Single edits to a helical minibinder against a glutaredoxin

Target, a glutaredoxin from Gammaproteobacteria: MFRVYGKSNCPYCVKAVSLLQGDSIEYEYYDISGNKELIDNFKSQGFTTVPQIWFNDEHIGGYDDLVKFIDK

Starting minibinder, 89 residues: SRPETQAEIARLRREKYANSKRIARLLRRQGAFKRRIRSLLRNSPGSGSAERQIASHRRQIAALRRRIAPLERANAVLLAQIRALQAMN

Predicted complex (target, then binder):
Amino acid sequence: MFRVYGKSNCPYCVKAVSLLQGDSIEYEYYDISGNKELIDNFKSQGFTTVPQIWFNDEHIGGYDDLVKFIDK
Amino acid sequence: SRPETQAEIARLRREKYANSKRIARLLRRQGAFKRRIRSLLRNSPGSGSAERQIASHRRQIAALRRRIAPLERANAVLLAQIRALQAMN
Repeated sequence: MFRVYGKSNCPYCVKAVSLLQGDSIEYEYYDISGNKELIDNFKSQGFTTVPQIWFNDEHIGGYDDLVKFIDK
Repeated sequence: SRPETQAEIARLRREKYANSKRIARLLRRQGAFKRRIRSLLRNSPGSGSAERQIASHRRQIAALRRRIAPLERANAVLLAQIRALQAMN
């Protein structure tokens, strides 16, 4: 299960979702806008940008990392 | 933590990550067959030829699921091994 954490005006969040949708890969999307606790938690882990993407328990990273992860 | 324990955790993490990439590639292939089924249902409802192609694509989806399942089970074991080693530190 892919999980994409993003926000509404985020071009790379749109690109990540479009990639998964285009390949018909199941995913969950979480908008973190206004969730200060979750944003602070990400920052404490060193995740200062969106999107942040997981596959199951694997932290993949951002859009460029997702492309590498699912490409041959 | 001990160097040999950290080296073993790193090895297990690399193996688990490689399995996760294989799973993701298999999910992409499965998605291609799902799209073909949707197109056939949309464009050729009730066609006997379309029904045979859909059945073939469904068999490919099932075969891909059978390849994914052992990788998921392997990753569950690898994760448990990693956590056990981390708990020893």

The site on the target combines strand residues F2, F55 and E58 to I60, helical residues G22, D23 and K68 to D71, and loop residues S24, I25, D57 and K72. It offers aromatic rings flanked by acidic groups, and the binder meets it mainly with its first helix. All structures and changes in binding described here are predictions, with nothing measured. Each variant is compared with the parent, the best design up to that point.

A24V enlarges a binder alanine that rests against target F2 and F69. Predicted affinity increases greatly. The valine also reaches target F55, while binder K21 and R25 pick up target K72 and binder R35 hydrogen-bonds to target S24. The added methyl groups probably fill space among the aromatic rings. This variant becomes the parent.

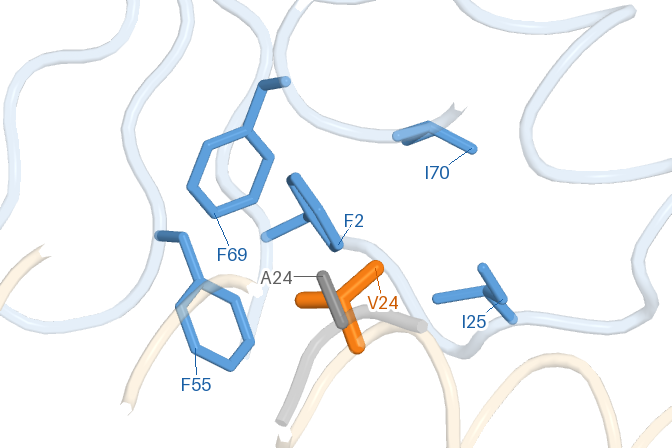
A24V beside target F2, F55 and F69, with the old side chain gray, the new one orange and target residues blue. Each close-up shows one of several predicted models, with close polar atoms joined by dashes; only those that persist from model to model count as bonds in the text.

R25K replaces a binder arginine that hydrogen-bonds to the backbone of target K72. The variant ranks about level with the parent, which stays. Lysine keeps the bond and also lies against K72, so either long donor seems adequate.

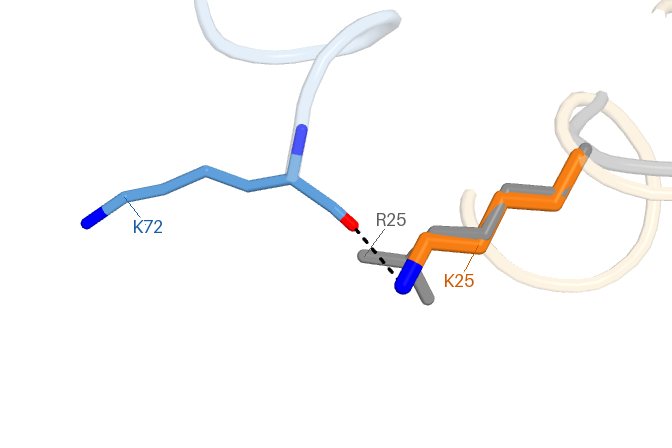
R25K with target K72.

K21N shortens a binder lysine lying along target F69 and K72. Predicted binding is much weaker, and the complex cannot be modelled reliably. Asparagine may lack the hydrocarbon stem needed to cover the F69 ring.

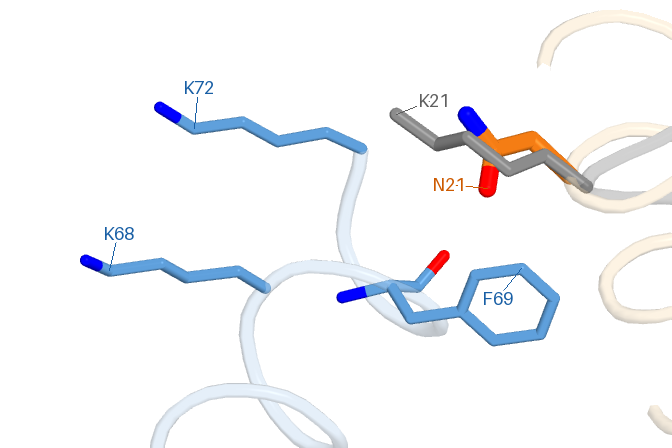
K21N laid onto the parent's pose, near target K68, F69 and K72.

L79M alters a leucine in the binder's second helix that contacts target D57. The calculation has no clear preference, and the edit is dropped. Methionine only grazes D57, suggesting that this contact between a nonpolar side chain and an acid contributes little.

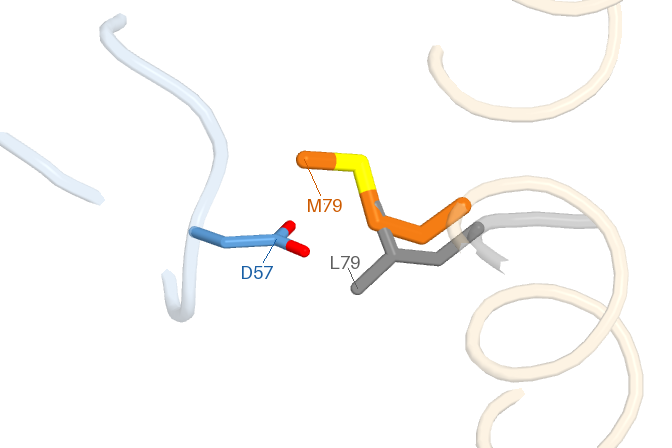
L79M with target D57.

R35K changes a binder arginine that lies against target D23 and hydrogen-bonds to target S24 and the backbone of G22 and D23. Predicted affinity is essentially unchanged, so the parent stands. Lysine retains only the G22 bond, which implies that the others are dispensable.

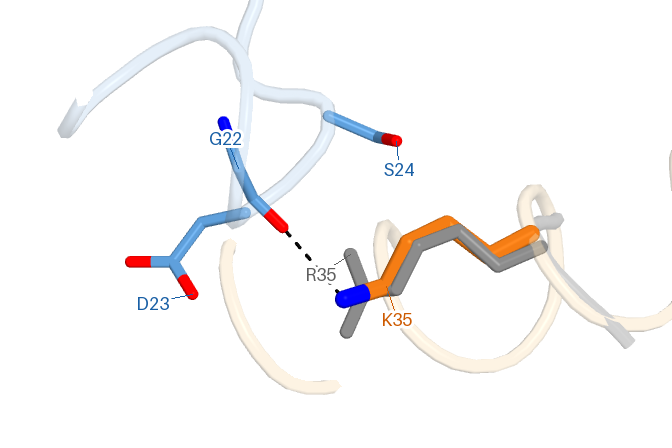
R35K beside target G22, D23 and S24.

K16Y replaces the binder lysine that forms salt bridges with target D57 and E58. The variant is a far poorer predicted binder. Tyrosine merely brushes target N56, D57 and E58, and a neutral ring probably cannot make up for the lost charge pairing.

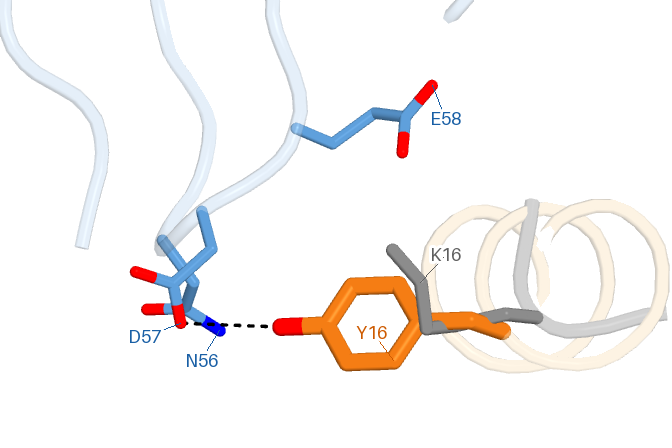
K16Y near target N56, D57 and E58.

L27I swaps isomers at a binder position that leans on target F55. The ranking hardly moves, and leucine is kept. Isoleucine holds F55 and adds target I25, while binder K21 loses its contact with target K72. Either hydrophobic shape appears to fit.

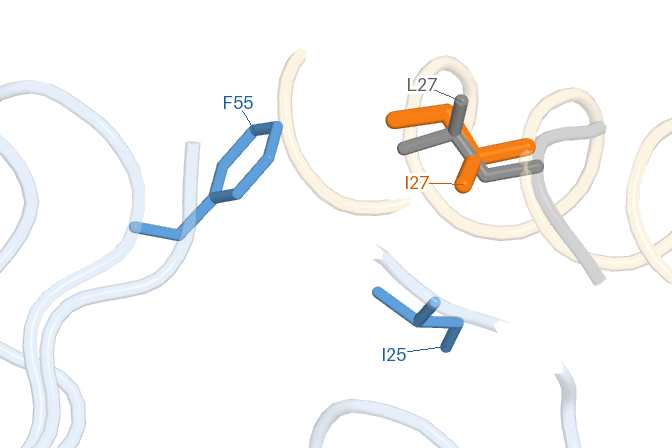
L27I with target I25 and F55.

R35T puts a short polar residue in place of the binder arginine that spans target G22, D23 and S24. Predicted binding stays about the same, and the edit is not adopted. Only the hydrogen bond to S24 remains. Together with R35K, this suggests that neither the charge nor any particular bond is essential here.

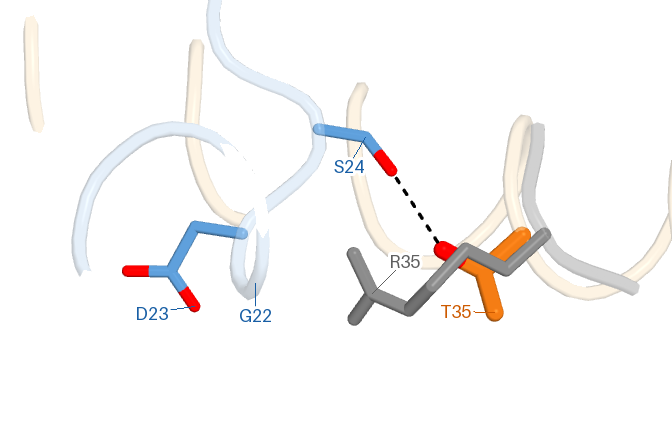
R35T beside target G22, D23 and S24.

Y17F removes the hydroxyl from a binder tyrosine that sits against target E58 and F69. The variant is neither favored nor disfavored, leaving the parent in place. Phenylalanine keeps F69 and gives up E58, so the ring probably matters more than the hydroxyl.

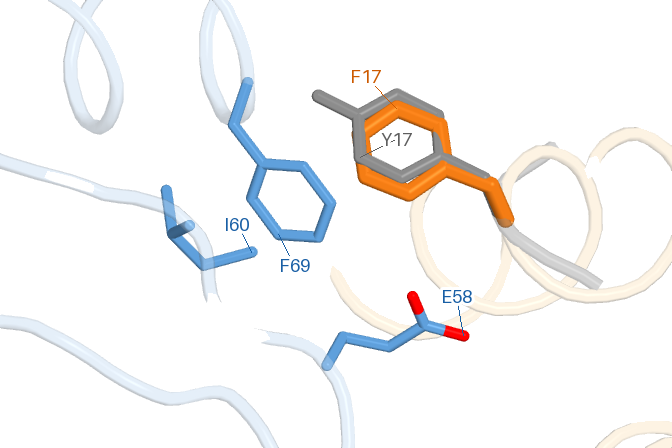
Y17F near target E58, I60 and F69.

I23L moves the branch point of a binder side chain in contact with target F55. The variant ranks far lower. Leucine still meets F55, binder R35 gains contact with target S24, and binder K21 loses target K72, as it did without cost in L27I. These contacts do not explain the drop.

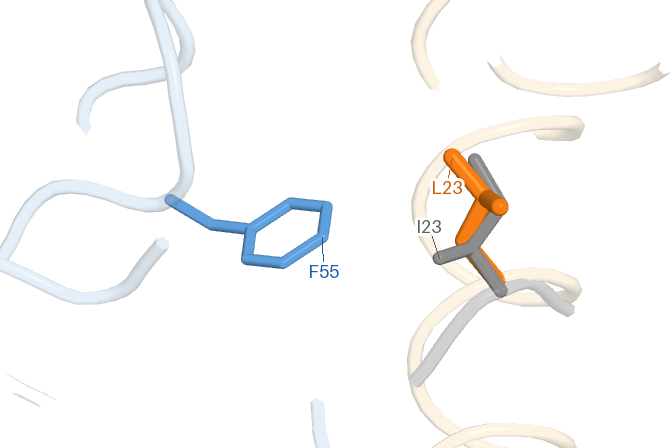
I23L with target F55.

V24H brings an imidazole ring to the binder position nestled among target F2, F55 and F69. The edit is strongly disfavored by the calculation, which finds no dependable placement for the binder. Histidine is probably too large and polar for this spot.

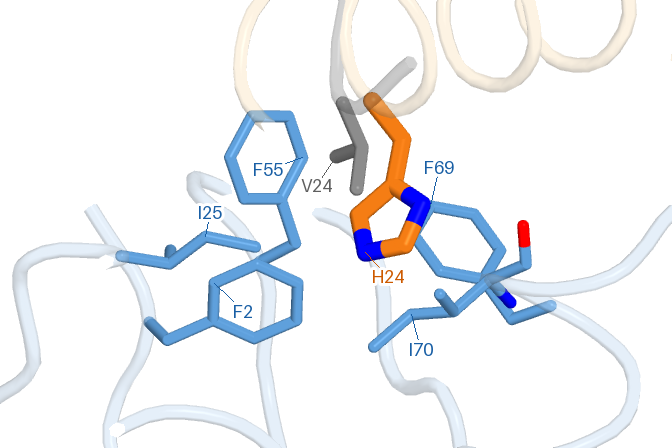
V24H laid onto the parent's pose, among target F2, F55 and F69.

R28E reverses the charge of a binder arginine that contacts target D23, I25 and I70, with a salt bridge to D23 and a hydrogen bond to the I70 backbone. Predicted affinity decreases sharply, and the binding geometry becomes uncertain. Glutamate would likely be repelled by target D23 and D71, and it cannot donate the backbone bond.

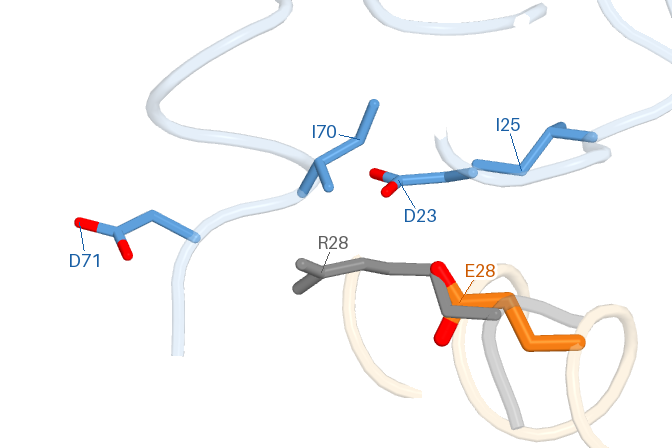
R28E near target D23, I25, I70 and D71.

R28K substitutes lysine for the same binder arginine between target D23 and I70. The two rank about equally, and arginine stays. Lysine loses the salt bridge and the I25 contact but still touches D23 and bonds to the I70 backbone, while binder V24 gains target I70. A long, positive donor seems to be enough.

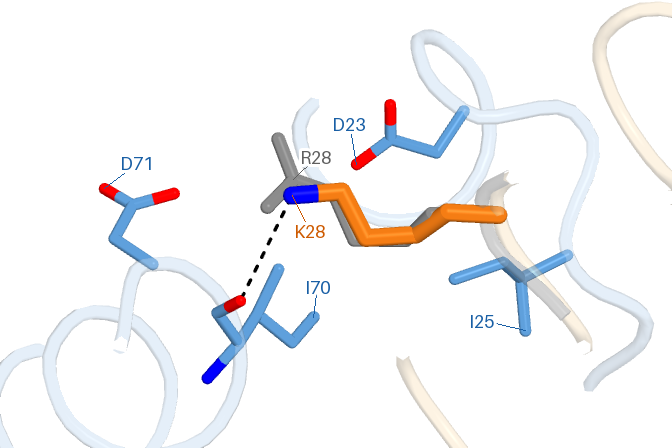
R28K near target D23, I25, I70 and D71.

G31L adds a side chain at a binder glycine that only skims target D23 and S24. Predicted binding is far weaker. Leucine reaches target I25, but binder R28 and R35 no longer rest against target D23, and R35 loses its bond to target G22. The extra bulk may crowd a place where the helix needs to pass close to the target.

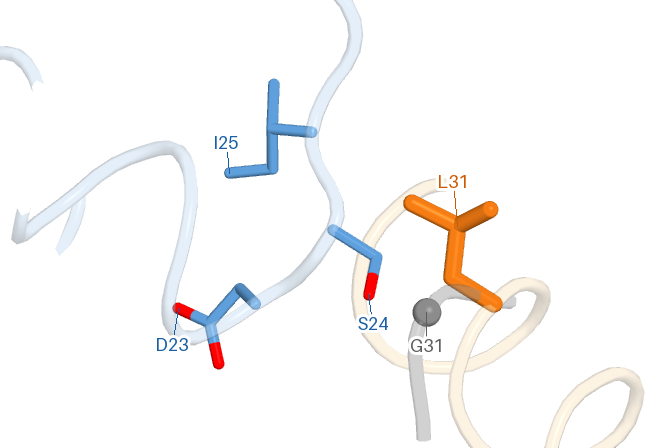
G31L beside target D23, S24 and I25.

V24R places a long, charged side chain where the binder's valine meets target F2, F55 and F69. The result is a much poorer predicted binder with no trustworthy model of the complex. As with histidine, size and polarity are the likely problems, here with the added cost of burying a charge.

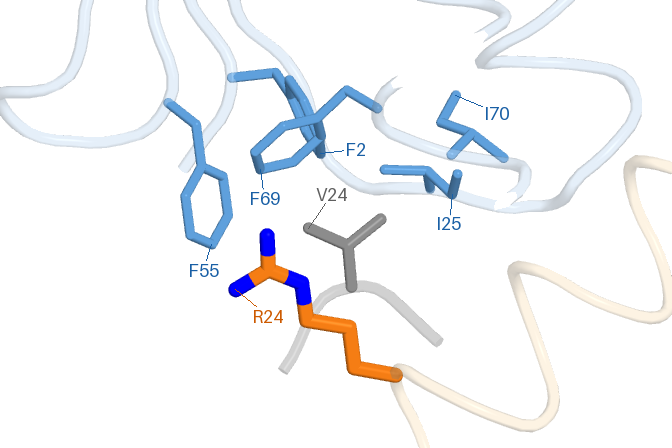
V24R among target F2, F55 and F69.

R28Y exchanges the binder arginine that bonds to target D23 and I70 for an aromatic residue. It ranks much lower than the parent. Tyrosine touches target D23, I25 and I70 but forms neither the salt bridge nor the backbone bond. Binder K21 and R25 also lose target K72, and binder R35 loses target G22. Across the edits at position 28, positive charge and the I70 bond appear to count for more than surface contact.

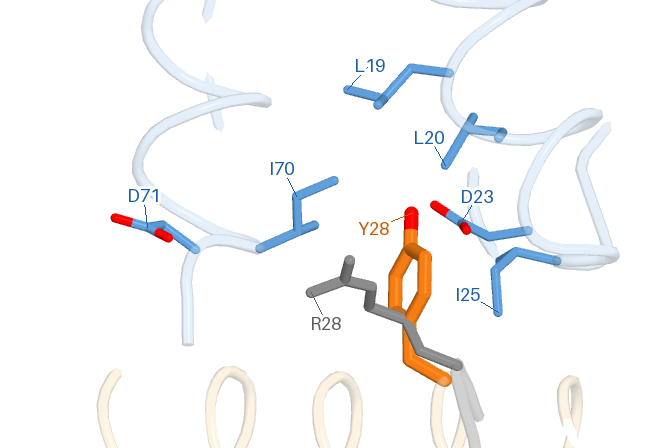
R28Y near target D23, I25, I70 and D71.

Y17W enlarges the binder ring that lies against target E58 and F69. Predicted affinity increases. Tryptophan keeps both contacts and extends to target I60, and binder S20 gains a hydrogen bond to target E58. Since phenylalanine and tyrosine rank alike, the broader ring is the likely source of the gain. The edit is carried forward.

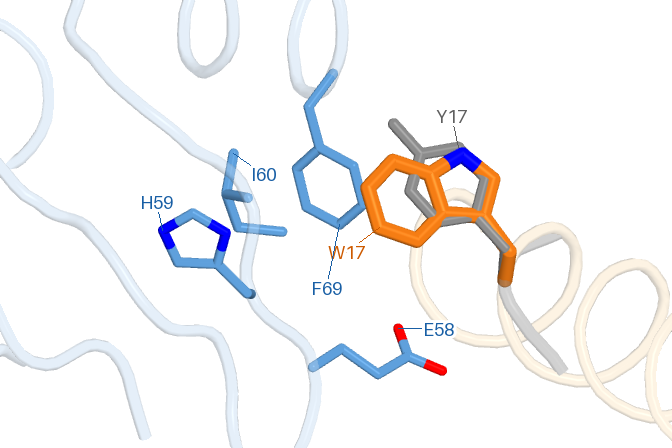
Y17W with target E58, H59, I60 and F69.

The best design overall combines A24V and Y17W. It is a far better predicted binder than the start, and its interface is modelled with confidence.

Final minibinder: SRPETQAEIARLRREKWANSKRIVRLLRRQGAFKRRIRSLLRNSPGSGSAERQIASHRRQIAALRRRIAPLERANAVLLAQIRALQAMN

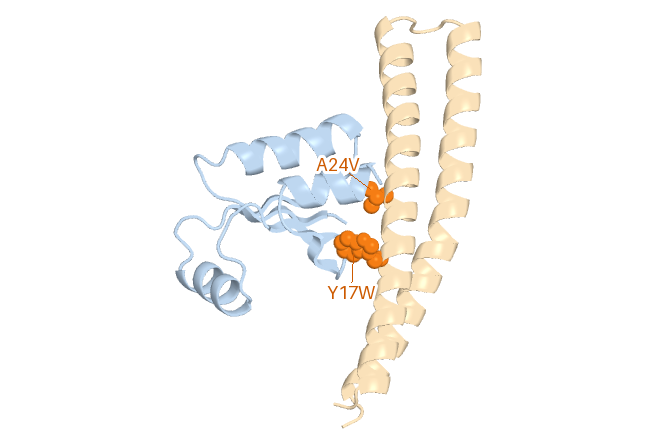
The final complex, with the target pale blue, the binder pale orange and the side chains changed by A24V and Y17W as orange spheres.

The predictions favor a helix that covers the target's aromatic patch with closely fitted side chains. Binder position 24 does best with a compact hydrophobic residue, valine, among target F2, F55 and F69. Position 17 prefers a broad ring, tryptophan, across target E58, I60 and F69. Against target F55, position 23 favors isoleucine over leucine, whereas position 27 accepts either. Around this core, the calculation favors lysine at binder position 16 beside target D57 and E58, the long lysine stem at 21 over target F69, and arginine or lysine at 28 near target D23 and the I70 backbone. Binder positions 25, 35 and 79 tolerate the substitutions tried. The changes predicted to cost most, besides leucine at 23, are large polar residues at 24, loss of the positive charge at 16 or 28, a short polar side chain at 21, and bulk in place of the glycine at 31.